# Mutating a nanobody against a DUF1871 domain-containing protein

An isoleucine near the target's C terminus is touched by all three binding loops (CDRs) of the starting nanobody. The target is a DUF1871 domain-containing protein from Paenibacillaceae. Nothing here is measured: structures and outcomes alike come from a structure prediction model.

Target: MNRELFTLVKKIINEWDPSGLLAIHCPEDEYHSEINEIIIYLESQENLKDDELGNYIYKIFKEYLEEQFNETREKSIEISQRIIKEINDETYYR

Starting nanobody: QVQLVESGGGLVQAGDSLRLSCAASGRTLALSRDGWFRQALGKEREFVAVIRRLGGKTYYTDSVKGRFTISRDNAKNTVYLQMNSLKPEDTAVYYCARSLGYSRRLIPPPEGYDYWGQGTQVTVSS

Numbering is sequential along each chain. Mutated residues belong to the binder, and the partners they touch belong to the target. Each mutant is built on, and compared with, the best design so far.

1. Leu29His, Leu54Asn and Gly101Gln alter all three loops. Leu54 rests against target Leu48, Ile87 and Asn88; the other two make marginal contact. The predicted call is reduced binding, with no reliable pose. Asparagine may suit that largely nonpolar patch poorly.

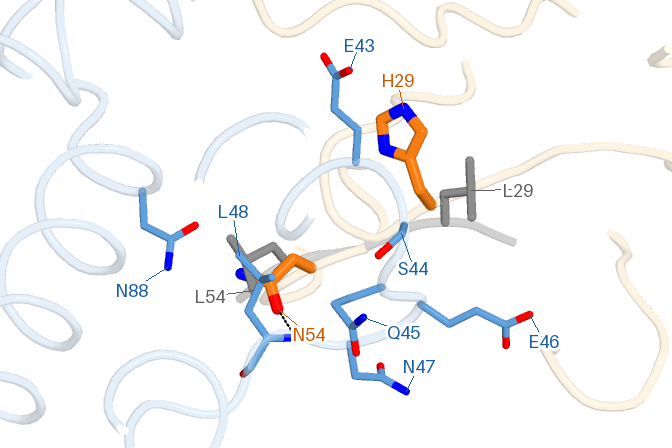
Leu54Asn and Leu29His are shown with target Glu43 to Leu48 and Asn88 (old side chains gray, new orange, target blue). Only one of the repeated predictions is pictured each time, with dashes for its possible hydrogen bonds; the discussion ignores those that don't recur across predictions.

2. Leu29Asp and Gly101Ser accompany Arg53Asp, whose arginine hydrogen-bonds to Asn47 and the Glu46 backbone. With these in place, predicted engagement is far worse and the pose uncertain. The new aspartates may be repelled by target Glu43 and Glu46.

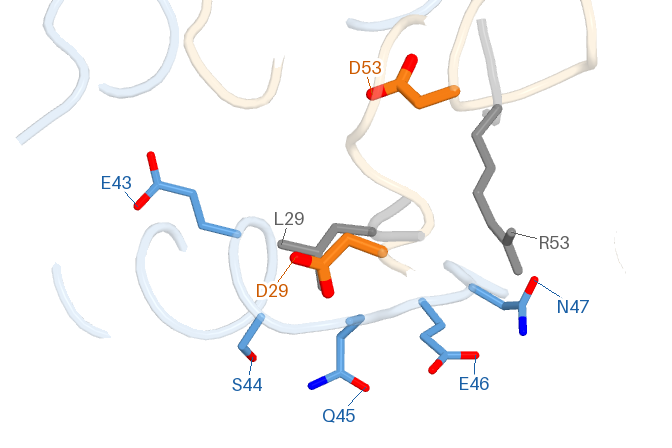
Arg53Asp and Leu29Asp are overlaid on the earlier pose, with target Glu43 to Asn47.

3. Leu31Gly, Leu54Glu and Ser103Arg replace two leucines that share target Ile87, and a serine grazing Glu4. Leu31 also meets Leu42 and Glu43. For this binder, the set greatly hinders predicted binding. No dependable pose emerges, plausibly because hydrophobic cover is lost.

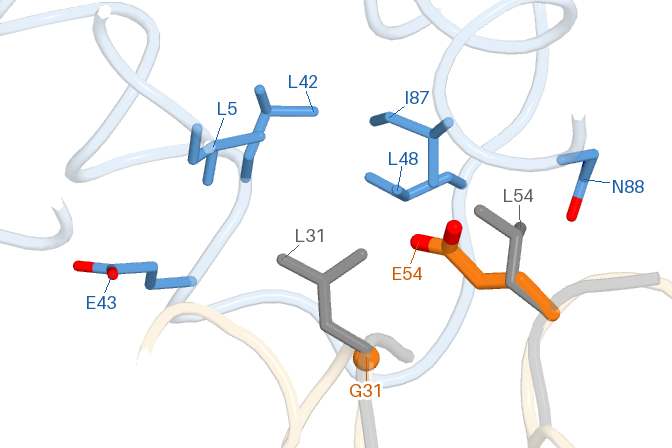
Leu54Glu and Leu31Gly are overlaid on the earlier pose, with target Leu42, Leu48 and Ile87.

4. Arg53Lys comes with Lys57His and Tyr102Met. Lys57 forms a salt bridge with Glu90, while Tyr102 lies against Glu4, Leu5, Leu8 and Ile87. The result is much weaker predicted binding and no settled pose. Losing the ring or the salt bridge could each contribute.

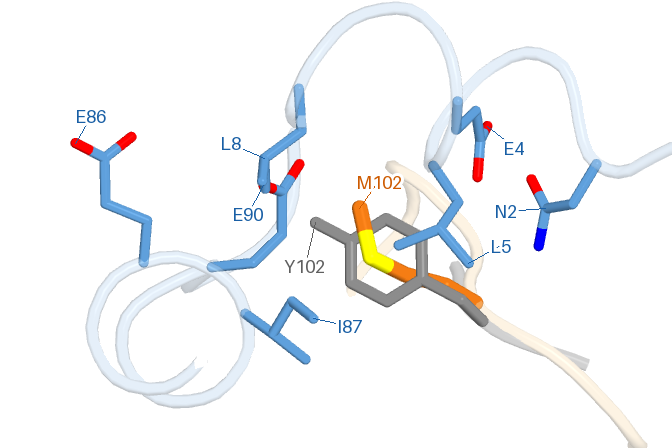
Tyr102Met is shown with target Glu4, Leu5, Leu8 and Ile87.

5. Arg52Pro, Arg104Leu and Arg105Lys replace arginines that respectively hydrogen-bond to Ile87 and Asn88, lie against Glu4 and Tyr92, and graze Tyr92 and Tyr93. Predicted affinity falls sharply, leaving placement uncertain. Proline may distort CDR2, and positive charge is lost near an acidic surface.

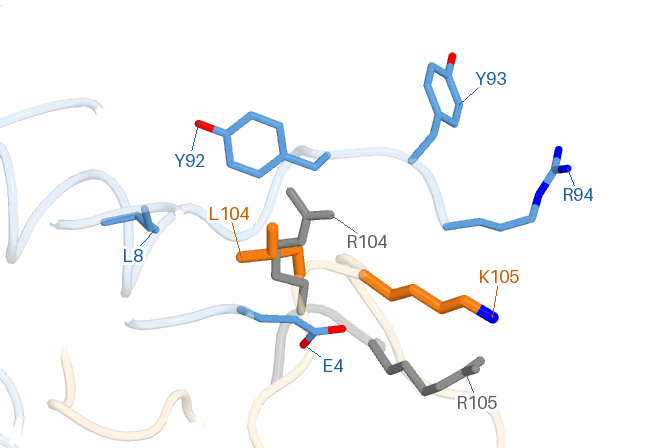
Arg104Leu and Arg105Lys are shown with target Glu4, Tyr92 and Tyr93.

6. Ala30Leu and Leu31Glu change neighbors in CDR1. Ala30 pairs backbone to backbone with Gln45 and Glu46, beside Leu31's contact with Leu42. The predicted call is greatly reduced binding, without a credible pose. Leucine may crowd the target loop, and glutamate puts charge on a hydrophobic surface.

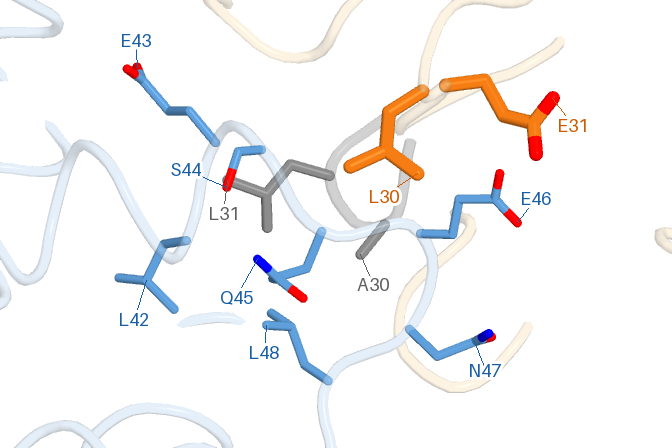
Ala30Leu and Leu31Glu are overlaid on the earlier pose, with target Leu42 to Leu48.

7. Arg52Ala and Pro108Gly remove the arginine bonded to Ile87 and Asn88 and a proline with no steady contact. The target is predicted to be engaged better, and both are carried forward. The new residues only brush the target, but binder Arg33 and Tyr59 now bond to the Ile87 and Asn88 backbones. Removing bulk may let the binder reseat.

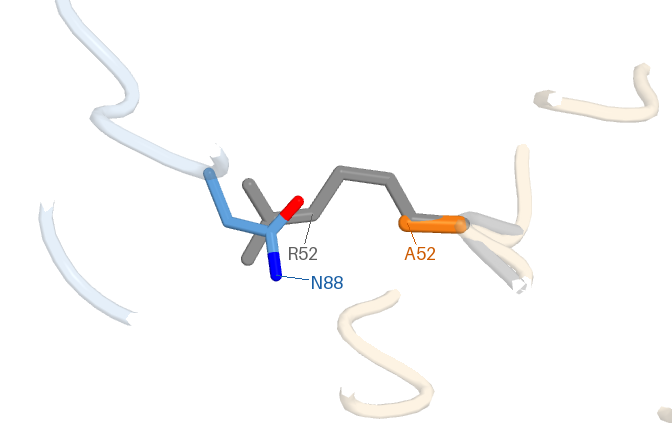
Arg52Ala is shown with target Asn88, the old binder overlaid on the new pose.

8. Leu31Thr and Leu54Glu replace leucines now touching Leu42 and Glu43, and Leu48 and Ile84, respectively. The pair strongly hinders predicted binding, and the pose is unresolved. As in mutant 3, hydrophobic contact is probably sacrificed.

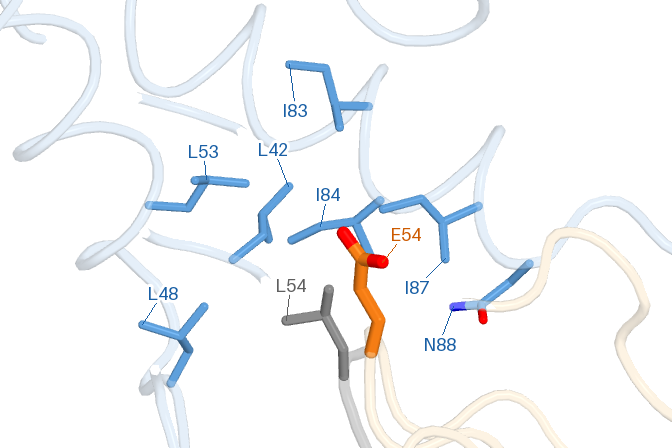
Leu54Glu is overlaid on the earlier pose, with target Leu48, Ile84 and Ile87.

9. Arg53Leu, Ser99Gly and Ile107Leu alter an arginine bonded to the Glu46 backbone, a serine without steady contact, and an isoleucine against Tyr93. They produce tighter predicted binding and are kept. Leu53 and Gly99 make no steady contact, Leu107 retains Tyr93, and binder Arg27 gains a salt bridge with Glu46. The benefit may be indirect.

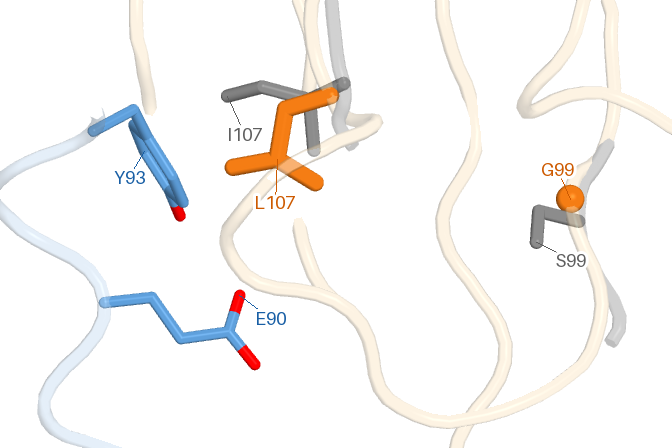
Ile107Leu and Ser99Gly are shown with target Glu90 and Tyr93, the old binder overlaid on the new pose.

10. Arg27Asn, Leu29Asn and Leu31Met replace that bridging arginine, a peripheral leucine, and the leucine now against Leu42, Leu48 and Ile87. Predicted affinity is much diminished, with no trustworthy pose. Asparagine cannot form the salt bridge, and methionine may fit less snugly.

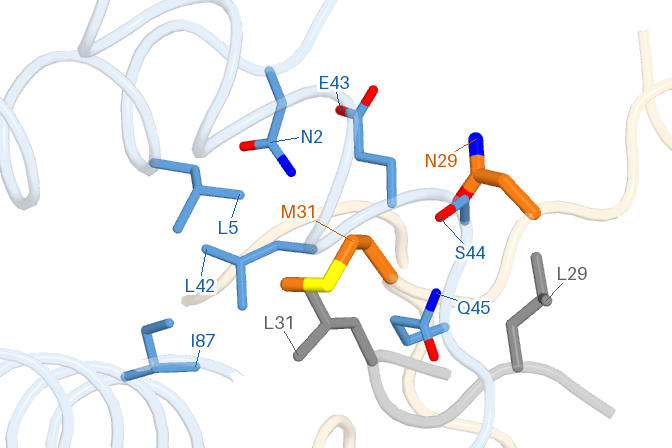
Leu31Met and Leu29Asn are shown with target Leu42 to Gln45 and Ile87.

11. Thr28Ala, Gly101Pro and Arg104Ser change residues grazing Glu46 and Asn2, and an arginine whose backbone bonds to Glu4. The predicted call is far weaker binding, with placement unclear. Proline may bend CDR3 unfavorably just before binder Tyr102.

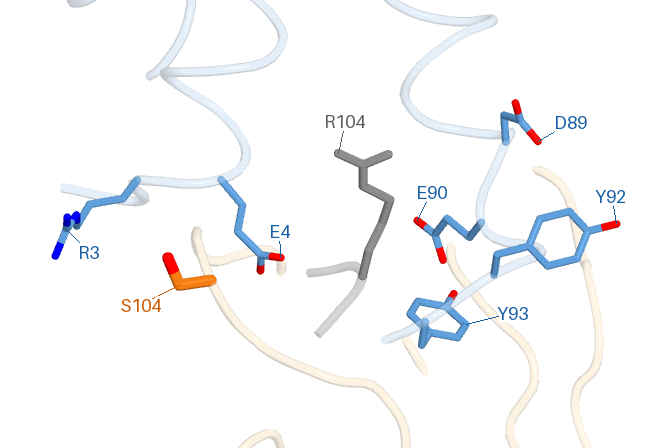
Arg104Ser is overlaid on the earlier pose, with target Glu4, Glu90 and Tyr92.

12. Arg27His, Leu29Lys and Leu54Gln affect the Glu46 salt bridge, a marginal contact and the cover over Leu48, Ile87 and Asn88. Predicted engagement is worse. Lys29 bonds to the Ser44 backbone and Gln54 still meets Leu48 and Ile87, but His27 only skims Glu46. The new bond apparently cannot offset the lost bridge and added polarity.

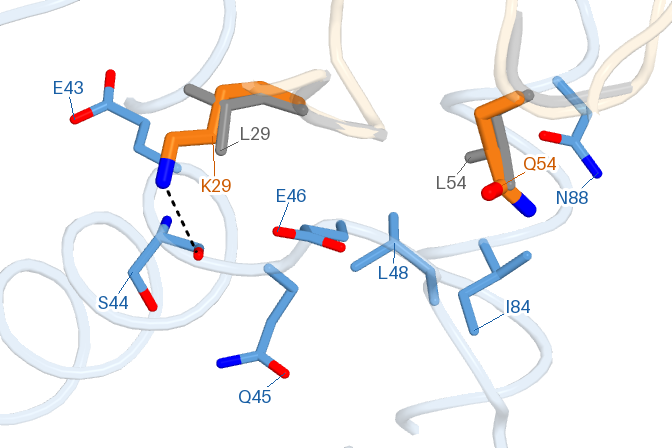
Leu54Gln and Leu29Lys are shown with target Ser44, Leu48 and Asn88.

13. Leu29Met, Leu31Phe and Tyr102Leu change a peripheral residue and two that share target Ile87. They severely hinder predicted binding and give no firm pose. All the replacements are hydrophobic, suggesting that shape matters too.

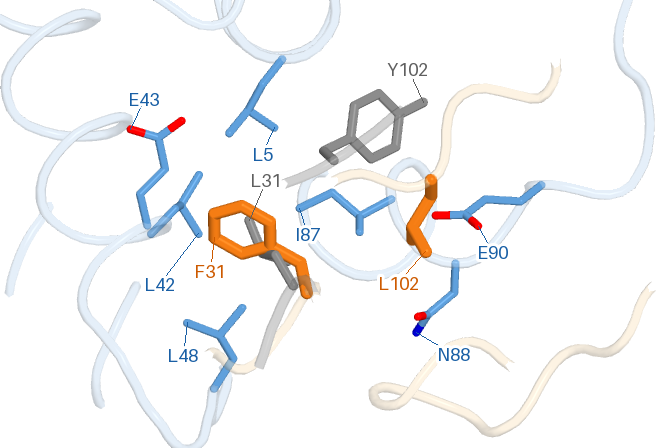
Tyr102Leu and Leu31Phe are overlaid on the earlier pose, with target Leu5, Leu42 and Ile87.

14. Tyr59His, Gly101Ser and Leu107Ile replace a tyrosine now without steady contact, a glycine grazing Asn2, and the leucine on Tyr93. They produce tighter predicted binding and are carried forward. Ile107 meets Tyr92, which His59 brushes. Binder Ala30 regains its Glu46 backbone bond while Arg27 loses its bridge. A better fit around Tyr92 may explain the gain.

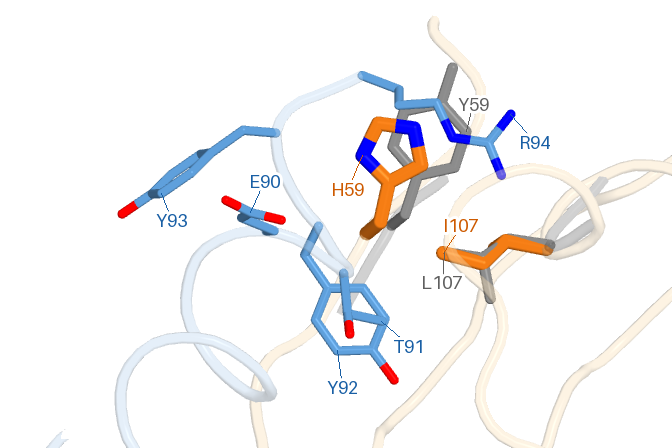
Leu107Ile and Tyr59His are shown with target Glu90 to Arg94.

15. Thr28Asn, Leu31Tyr and Ala52Val alter a marginal Glu46 contact, the leucine against Leu42, Leu48 and Ile87, and an alanine now against Tyr92. Predicted affinity drops steeply, and no pose is convincing. Tyrosine and valine may both overfill tight spaces.

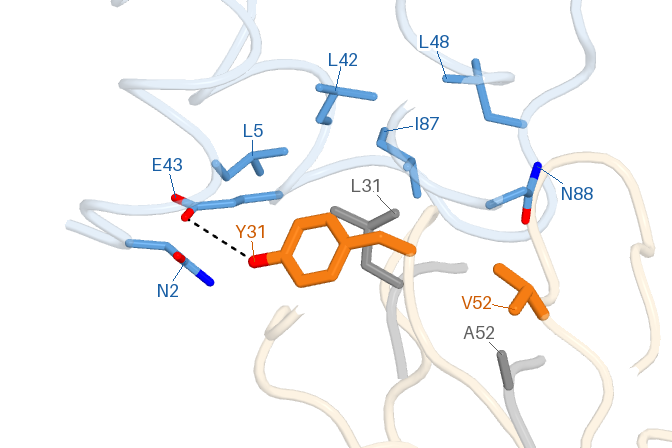
Leu31Tyr and Ala52Val are shown with target Leu42, Leu48, Ile87 and Asn88.

16. Gly55Asn, Lys57Arg and Arg104Asn replace a glycine grazing Asn88, a lysine on Tyr92 and an arginine now salt-bridged to Glu90. Predicted binding is about unchanged, and the mutant is not adopted. Asn55 and Arg57 bond to the Asn88 backbone, Asn104 bonds to Glu90, and binder Arg27 regains its bridge. Polar gains and losses may cancel.

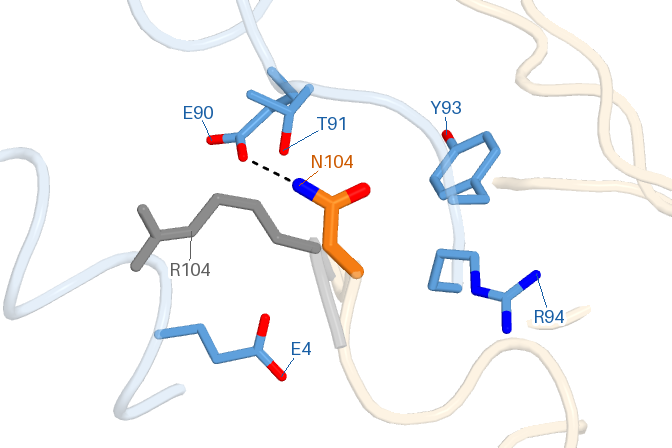
Arg104Asn is shown with target Glu4, Glu90 and Tyr93.

17. Thr28Ile, Gly55Pro and Leu106Phe change residues with little or no target contact. With them in place, predicted engagement is far worse. Ile28 skims Glu46, Phe106 skims Glu4, and Pro55 has no steady partner. These contacts do not explain the loss, though proline may strain CDR2.

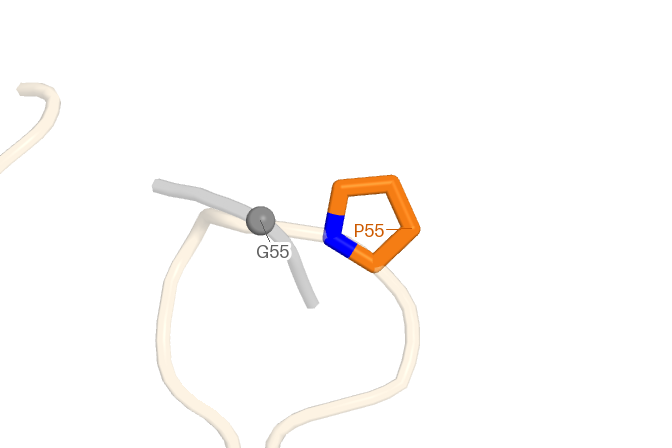
Gly55Pro is shown with the old binder overlaid on the new pose and no target residue near enough to draw.

18. Ala30Ser, Ser101Glu and Ser103Asn replace the alanine against the Gln45 to Leu48 loop, a serine grazing Asn2 and a serine bonded to Glu4. The set hinders predicted binding. Ser30 adds hydrogen bonds to that loop, but binder Leu31 leaves Leu48 and Ile87, and positions 103 and 104 lose their Glu4 bonds. These losses probably dominate.

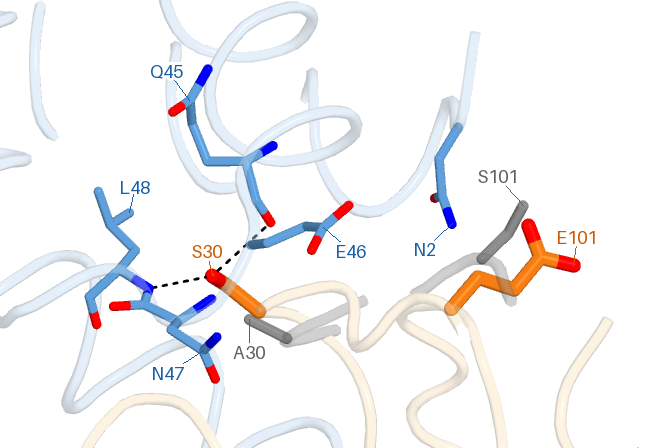
Ala30Ser and Ser101Glu are shown with target Asn2 and Gln45 to Leu48.

19. Leu29Pro and Leu54Tyr replace a peripheral leucine and the one against Leu48 and Asn88. They produce much weaker predicted binding. Tyr54 also reaches Ile84, but binder Ala30 loses Asn47, Leu48 and its Glu46 backbone bond. Either proline's rigidity or tyrosine's bulk could displace CDR1.

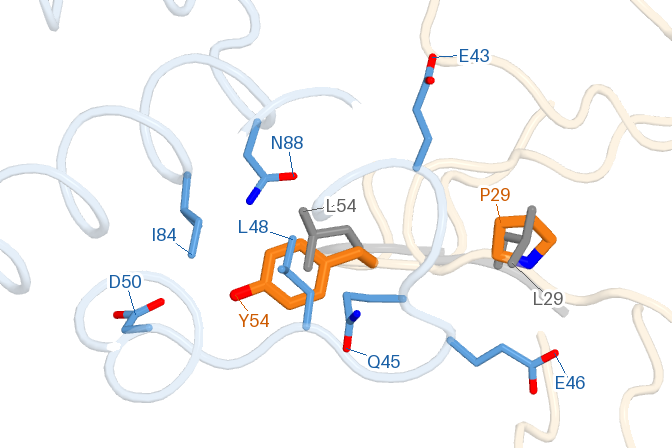
Leu54Tyr and Leu29Pro are shown with target Glu46, Leu48, Ile84 and Asn88.

Mutant 14 is the best design overall, with far better predicted binding than the start and a moderately confident interface. It carries Arg52Ala, Arg53Leu, Tyr59His, Ser99Gly, Gly101Ser and Pro108Gly; position 107 has returned to isoleucine.

Final nanobody: QVQLVESGGGLVQAGDSLRLSCAASGRTLALSRDGWFRQALGKEREFVAVIALLGGKTHYTDSVKGRFTISRDNAKNTVYLQMNSLKPEDTAVYYCARGLSYSRRLIGPPEGYDYWGQGTQVTVSS

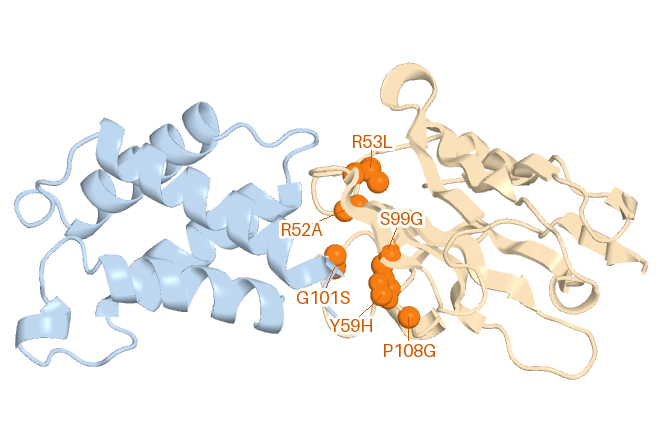
The final complex is shown with the target pale blue, the binder pale orange and side chains differing from the start as orange spheres.

Because mutations always come in groups, advice on single positions is inferred. The predictions favor binder Leu31 and Leu54 over the patch formed by target Leu42, Leu48 and Ile87, and binder Tyr102 against target Leu5 and Ile87. Every mutant replacing one of these three fares worse. They also favor a small Ala30 that pairs with the target's Gln45 and Glu46 backbone, and a small Ala52 that joins binder Val50, Lys57 and Ile107 around target Tyr92.

Target Glu4 and Glu90 suit hydrogen-bond donors or positive charges, supplied by binder Ser103, Arg104 and Arg105, although asparagine at 104 appears tolerable in one combination. The predictions disfavor acidic side chains facing this site, new prolines in the binding loops, larger rings at positions 31 and 54, and hydrogen bonds gained at the expense of hydrophobic contact.